# Side-chain changes in a minibinder against a cupin domain

An arginine, the penultimate residue of the target, placed a positive charge on a strand beside a patch of aromatic and aliphatic side chains. The target was a cupin domain-containing protein from the Terrabacteria group, possibly a single domain of it, and the binder was a helical miniprotein of 87 residues. All structures and shifts in binding described here came from computation, not experiment.

Target sequence: MMFKKIIIPKEELQFRQDGFDNKYLINEGSRAIGLFAISKNQEIPAQISAQDVCFFIIEGNIEVMLDDKNFNMKEGELLLIPKQTAYTVKMIEDTKFLTVRM

Starting binder sequence: DEVVEKIEELEKFMDEGSAGAEDVVIALVVLLQIKGGNSAKAKKAVKEIAKLFFYYENARKSGDKKKKEKYKKELLKEVKEAFKAVQ

Predicted structure:
Amino acid sequence: MMFKKIIIPKEELQFRQDGFDNKYLINEGSRAIGLFAISKNQEIPAQISAQDVCFFIIEGNIEVMLDDKNFNMKEGELLLIPKQTAYTVKMIEDTKFLTVRM
Amino acid sequence: DEVVEKIEELEKFMDEGSAGAEDVVIALVVLLQIKGGNSAKAKKAVKEIAKLFFYYENARKSGDKKKKEKYKKELLKEVKEAFKAVQ
Repeated sequence: MMFKKIIIPKEELQFRQDGFDNKYLINEGSRAIGLFAISKNQEIPAQISAQDVCFFIIEGNIEVMLDDKNFNMKEGELLLIPKQTAYTVKMIEDTKFLTVRM
Repeated sequence: DEVVEKIEELEKFMDEGSAGAEDVVIALVVLLQIKGGNSAKAKKAVKEIAKLFFYYENARKSGDKKKKEKYKKELLKEVKEAFKAVQ
């Protein structure tokens, strides 16, 4: 837990040769904040969350595919996905992003 | 081993009832895709893992301890088998 510390999210993560790094900023109780660094052309395959989830793009570019529409997201953009919604995420470029689960 | 560490994190977060368990599942399914590529085995495993975790979360949130423990065990078994199958 990194309470009472300034965090620079893009500095917490490195892209790897295999294309993946992550950290858990909050991982206790009913809420979570995570950080991910995932390389171009990798994806989060279809998932369904029992909680509302937020994706916030720290750097890079992703495509988020929901049941009924797709979003292209770039640095500084945030998407809220309601619980019980299937989603897939594709990394259009090397991307660092933050997840929030509520 | 990174896979072993992530599986241990998943079990720990599930035991604690942490909402962060899903971020560990994401980490694991991304790793599984990296190692297994577009293989039919990897795609099938990813779908089963997502389904089991969703059932686990619903059982946890509804307070059904019996189903929660059932789906936790099945999920951990499926994750371990999936990584074994893509080697």

Each round altered the binder and was judged against the working design, the best sequence up to that point.

## Round 1: p.Glu22Ile

Glu22, in the binder's second helix, formed a salt bridge with target Arg101 and hydrogen bonds with target Ser49 and Tyr87. With isoleucine there, predicted affinity fell. Ile22 still rested against Ser49 and Arg101 but made none of these bonds, probably leaving polar groups poorly satisfied.

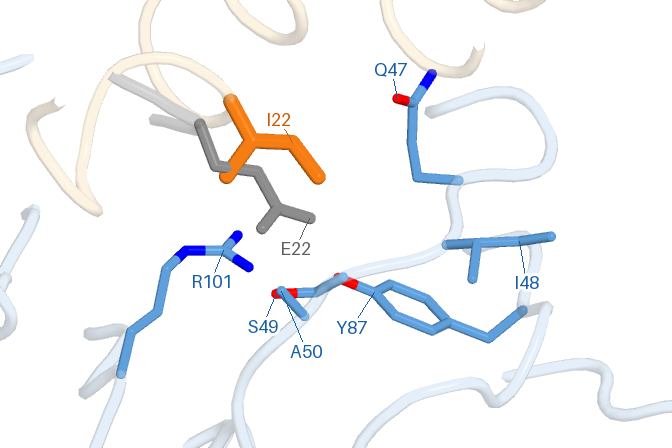
p.Glu22Ile near target Ser49, Tyr87 and Arg101, with the old side chain gray, the new one orange and target residues blue. Here and below, any dashes link polar atoms that lie close in one sampled model; the text goes by what most predictions agree on, which may be fewer bonds.

## Round 2: p.Ser18Phe

The binder's loop residue Ser18 hydrogen-bonded to the backbone of target Asn27. Phenylalanine left predicted affinity essentially unchanged. Its ring lay against target Asn27 and Glu28, perhaps making up for the lost bond.

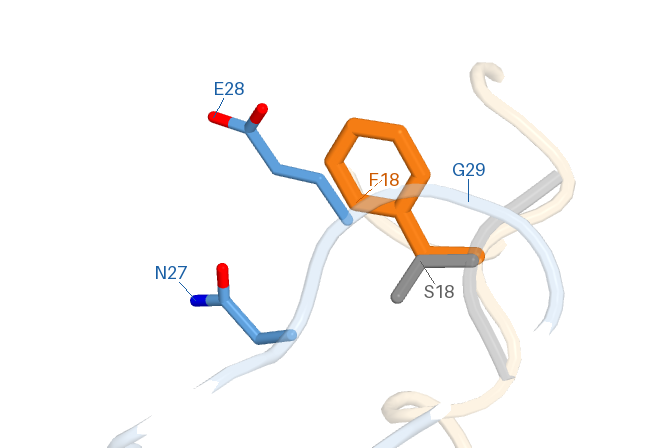
p.Ser18Phe beside target Asn27, Glu28 and Gly29.

## Round 3: p.Glu22Arg and p.Ile34Tyr

Arginine replaced the binder glutamate paired with target Arg101, and tyrosine replaced Ile34, which touched target Gln42. The modelled interaction became much weaker. Arg22 hydrogen-bonded to target Gln47 and the Ile48 backbone but brought a like charge close to Arg101. Tyr34 reached the target's Asp18 and Gln17 backbone. Repulsion was a plausible cause, although neither change was tested alone.

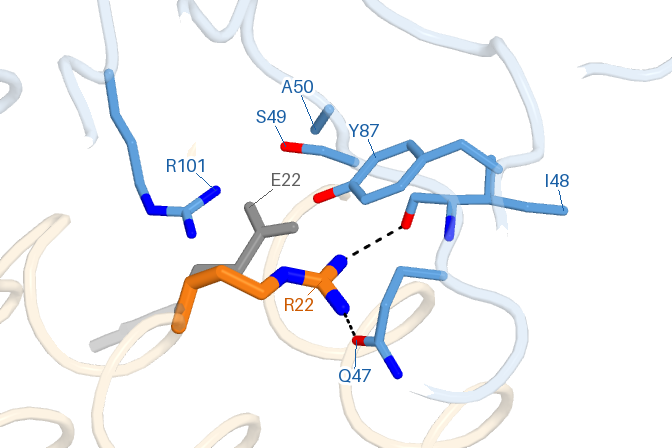
p.Glu22Arg near target Gln47, Ile48 and Arg101.

## Round 4: p.Val30Leu

Val30, in the binder's second helix, sat against target Phe20, Ile38 and Ile44. Predicted affinity rose with leucine, and this became the working design. Leu30 kept Phe20 and Ile38 and exchanged Ile44 for Phe36, suggesting that the longer side chain filled the hydrophobic patch better. Elsewhere, binder Ile34 met target Phe20, while binder Asn58 and Arg60 hydrogen-bonded to target Gln84 and Gln51, respectively.

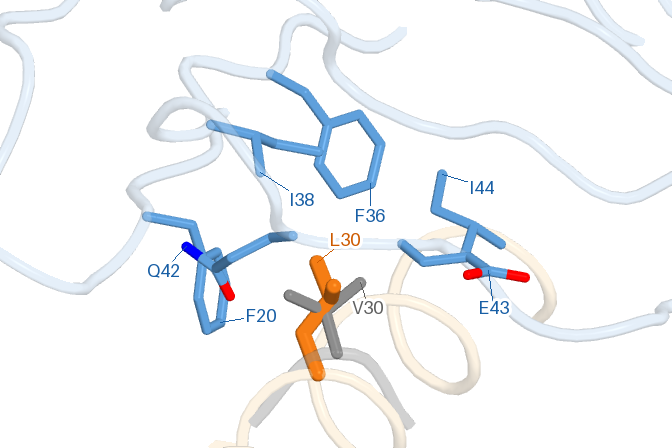
p.Val30Leu among target Phe20, Phe36, Ile38 and Ile44.

## Round 5: p.Asp23Asn and p.Leu30Val

Binder Asp23 lay against target Tyr24 and Phe36, hydrogen-bonded to Thr99 and formed a salt bridge with Arg101. It became asparagine, while Leu30, in the hydrophobic patch, reverted to valine. Predicted affinity was far lower. Asn23 hydrogen-bonded to Thr99 and Arg101 without pairing charges, and Val30 lost Phe36. The reversion presumably surrendered the previous gain, and removing the charge may have added to the cost.

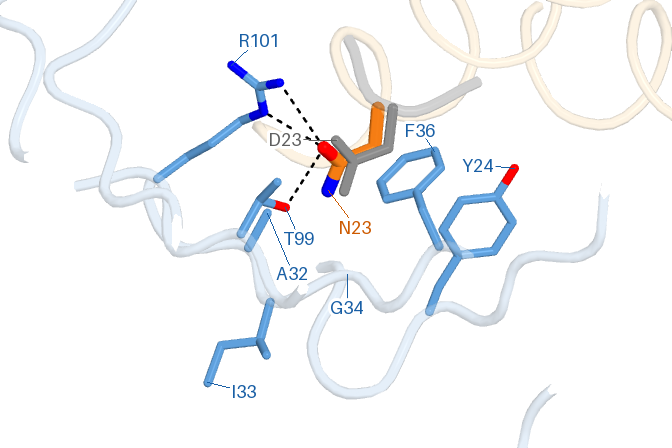
p.Asp23Asn near target Tyr24, Phe36, Thr99 and Arg101.

## Round 6: p.Lys6Arg and p.Glu57Asp

Lys6, in the binder's first helix, hydrogen-bonded to target Asn22 and Tyr24, and Glu57, in its third, touched target Ala50. With arginine and aspartate in their places, the modelled interaction grew stronger, and both joined Leu30 in the working design. Arg6 kept the Asn22 bond and traded Tyr24 for contact with target Phe20, while Asp57 gained a hydrogen bond to the Ala50 backbone. Arginine's flat, charged group suits aromatic neighbours, and a shorter acid may be easier to position, but their contributions could not be separated.

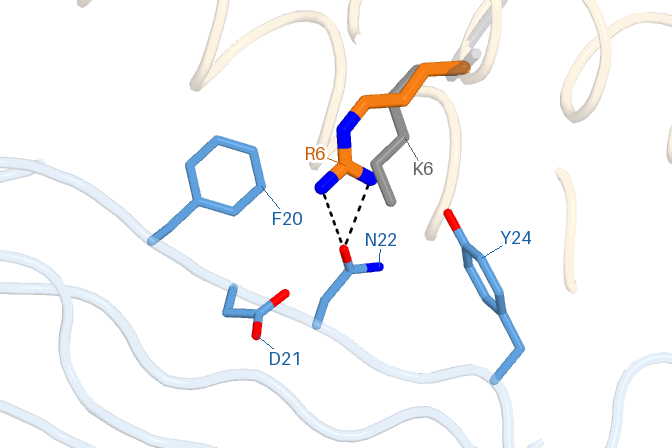
p.Lys6Arg beside target Phe20, Asn22 and Tyr24.

## Round 7: p.Val46Gln

Val46, in the binder's third helix, leaned on target Pro45. Glutamine lowered predicted affinity. It still touched Pro45, but binder Gln33 no longer did. A flexible, polar side chain may have covered the nonpolar proline ring less well.

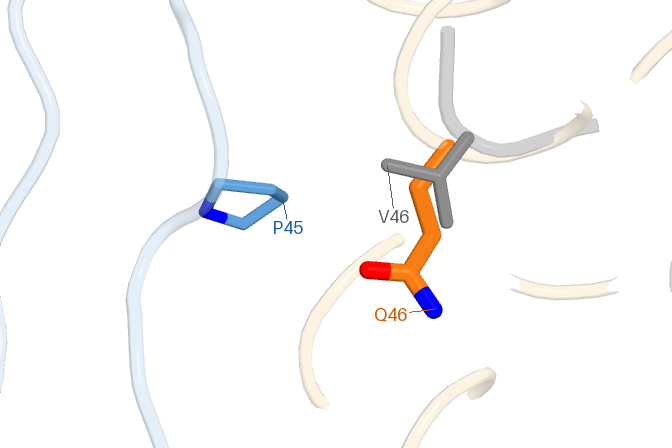
p.Val46Gln against target Pro45.

## Round 8: p.Val29Ile and p.Val46Gln

Binder Val29 and Val46, both in contact with target Pro45, became isoleucine and glutamine. Predicted affinity held about level, and neither change was kept. Ile29 stayed against Pro45, which Gln46 only grazed, while binder Gln33 and the Leu30 backbone hydrogen-bonded to target Gln42. Isoleucine apparently offset the cost of glutamine, possibly through this rearrangement.

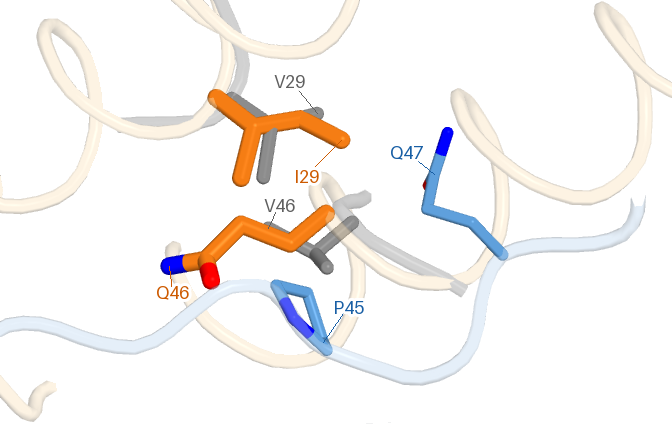
p.Val29Ile and p.Val46Gln near target Pro45 and Gln47.

## Round 9: p.Val29Ile

Here only binder Val29, next to target Pro45, was replaced. The modelled interaction was about as strong as before. Ile29 made the same contact, so its extra carbon seemed to add little while Val46 was present.

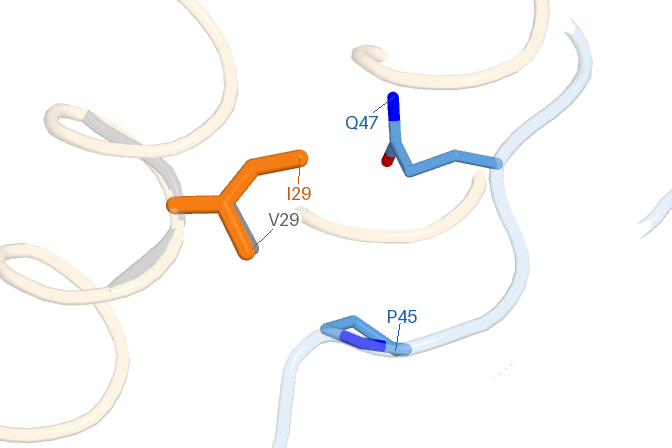
p.Val29Ile near target Pro45 and Gln47.

## Round 10: p.Phe54Tyr

Phe54, in the binder's third helix, rested on target Ile48 and Gln84. Tyrosine made no appreciable difference to predicted affinity. It retained both contacts and hydrogen-bonded to Gln84, a bond that may only have replaced one to water.

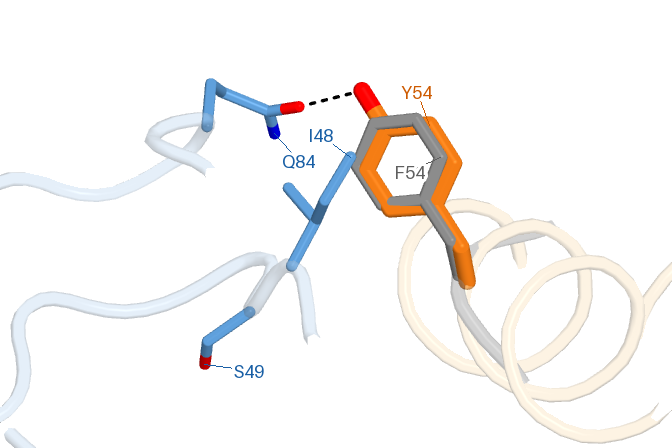
p.Phe54Tyr beside target Ile48, Ser49 and Gln84.

## Round 11: p.Val29Ile and p.Phe54Tyr

This round combined the changes to binder Val29, beside target Pro45, and Phe54, beside target Ile48 and Gln84. Again, predicted affinity barely moved. Ile29 touched Pro45, and Tyr54 met Ile48 and hydrogen-bonded to Gln84, with no sign that the changes reinforced each other.

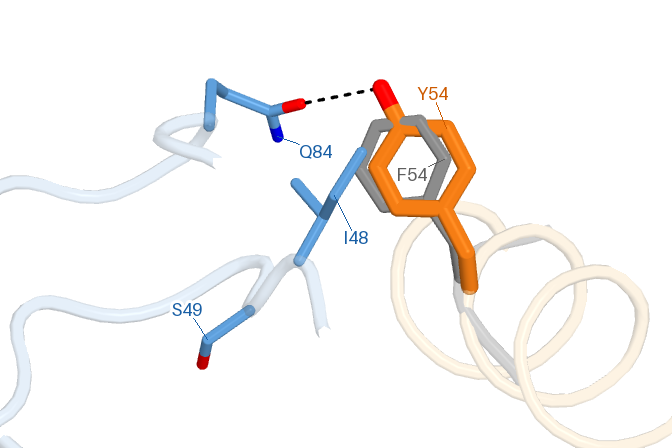
p.Phe54Tyr with target Ile48, Ser49 and Gln84.

## Round 12: p.Val24Ala

The binder's Val24, in the second helix, lay against the target's Tyr24. Shortening it to alanine weakened the modelled interaction. A backbone hydrogen bond to Tyr24 replaced the side-chain contact, and binder Phe13 lost touch with target Asn27. The tyrosine ring probably needed more nonpolar cover than alanine offered.

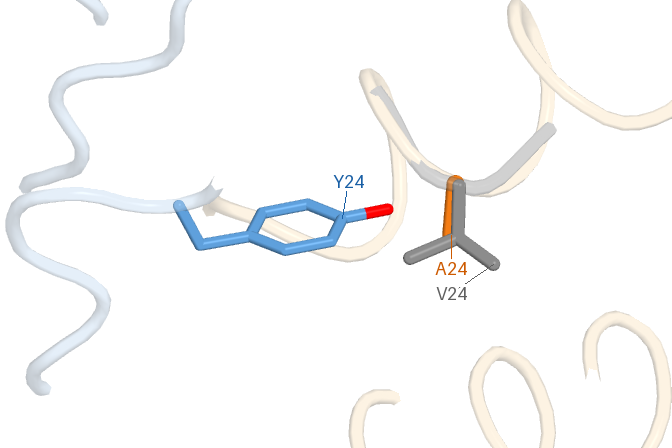
p.Val24Ala against target Tyr24.

## Round 13: p.Lys61Leu

Lys61, in the binder's third helix, touched target Ala50 and Gln51. Predicted affinity was similar with leucine. Leu61 kept both contacts, suggesting that the charge mattered little. Binder Phe54 gained contact with target Ser49 and Ala50, while binder Asp57 lost its bond to the Ala50 backbone.

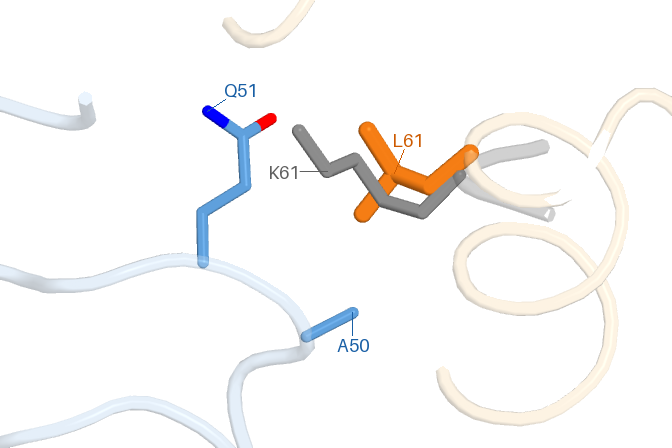
p.Lys61Leu beside target Ala50 and Gln51.

## Round 14: p.Leu30Val

Binder Leu30, which touched target Phe20, Phe36 and Ile38, was returned to valine on its own. Predicted affinity fell. Val30 exchanged Phe36 for Ile44, and binder Leu31 and Ile34 both lost Phe20, so leucine appeared to help seat its neighbours too. The drop was smaller than in round 5, hinting that p.Asp23Asn had carried its own cost, although the working design had since changed.

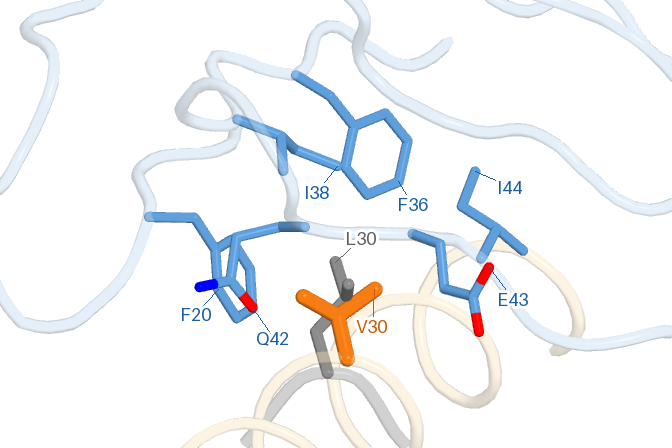
p.Leu30Val among target Phe20, Phe36, Ile38 and Ile44.

## Round 15: p.Asn58Val

Asn58, in the binder's third helix, hydrogen-bonded to target Gln84. Valine left the modelled interaction much as it was. Val58 lost that bond and merely brushed target Ala50, implying that the bond was dispensable.

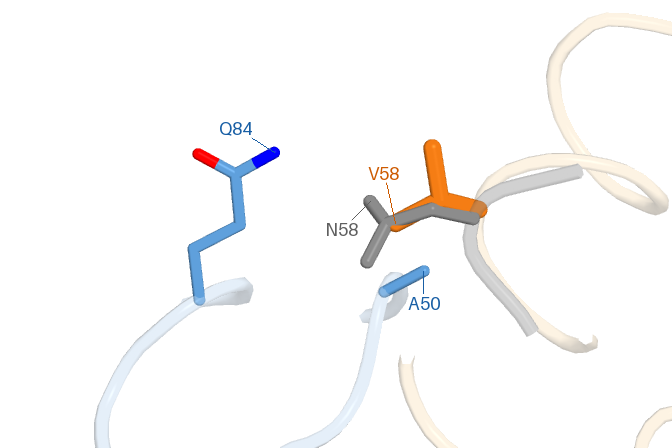
p.Asn58Val near target Ala50 and Gln84.

## Round 16: p.Leu30Gln and p.Leu31Phe

Binder Leu30 contacted target Phe20, Phe36 and Ile38, and Leu31 also met Phe20. With glutamine and phenylalanine, respectively, predicted affinity dropped steeply. Gln30 lost Phe36, while Phe31 remained against Phe20. Placing an amide in a hydrophobic patch was a likely cause, though the bulkier Phe31 may have shared responsibility.

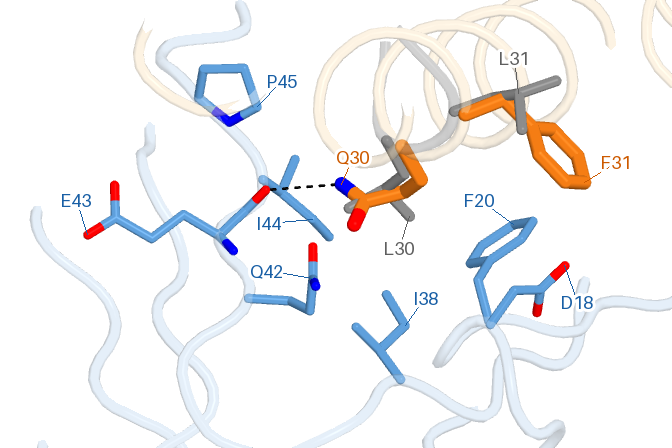
p.Leu30Gln and p.Leu31Phe near target Phe20, Ile38 and Ile44.

## Round 17: p.Glu22Asp

Binder Glu22, bonded to target Ser49, Tyr87 and Arg101, was shortened to aspartate. Predicted affinity stayed about the same, so glutamate was retained. Asp22 preserved the salt bridge and the Ser49 bond, and hydrogen-bonded to target Gln51 instead of Tyr87. Taken with the isoleucine and arginine variants, this suggested that an acidic group mattered more than its reach.

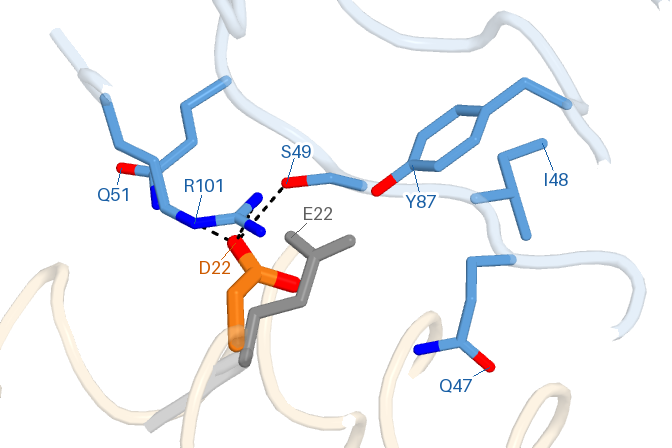
p.Glu22Asp near target Ser49, Gln51, Tyr87 and Arg101.

## The design with p.Lys6Arg, p.Val30Leu and p.Glu57Asp

The best design overall was the one reached in round 6. Its predicted affinity was far higher than that of the starting binder, and its interface was modelled with confidence.

Final binder sequence: DEVVERIEELEKFMDEGSAGAEDVVIALVLLLQIKGGNSAKAKKAVKEIAKLFFYYDNARKSGDKKKKEKYKKELLKEVKEAFKAVQ

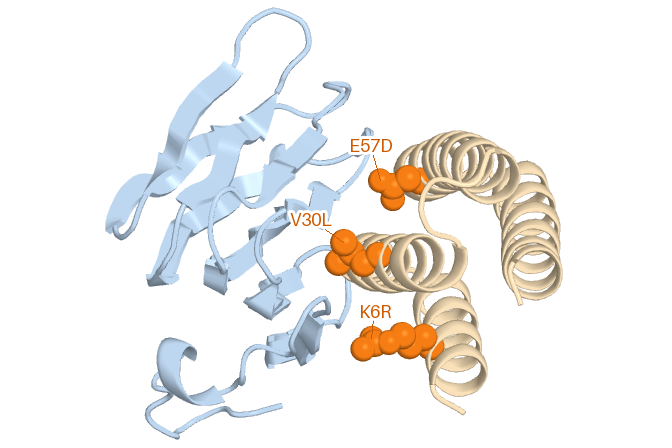
The final complex, with the target pale blue, the binder pale orange and side chains that differ from the start as orange spheres.

## What the target asks of a binder

The predictions favored a second helix that answered both the charged and the hydrophobic parts of the site. Opposite target Arg101, they favored either acid at binder position 22 and, less certainly, aspartate at 23. Against target Phe20, Phe36 and Ile38, leucine was preferred at binder position 30. Valines at binder positions 24 and 46 suited target Tyr24 and Pro45, and binder Arg6 and Asp57 were favored as a pair. Binder positions 18, 29, 54, 58 and 61 tolerated the alternatives tried without predicted gain.

The predictions argued against isoleucine at binder position 22, a shorter side chain at 24 or 30, and glutamine at 46 unless accompanied by Ile29. On the evidence of paired changes only, they also discouraged a positive charge facing target Arg101 and a polar side chain at binder position 30.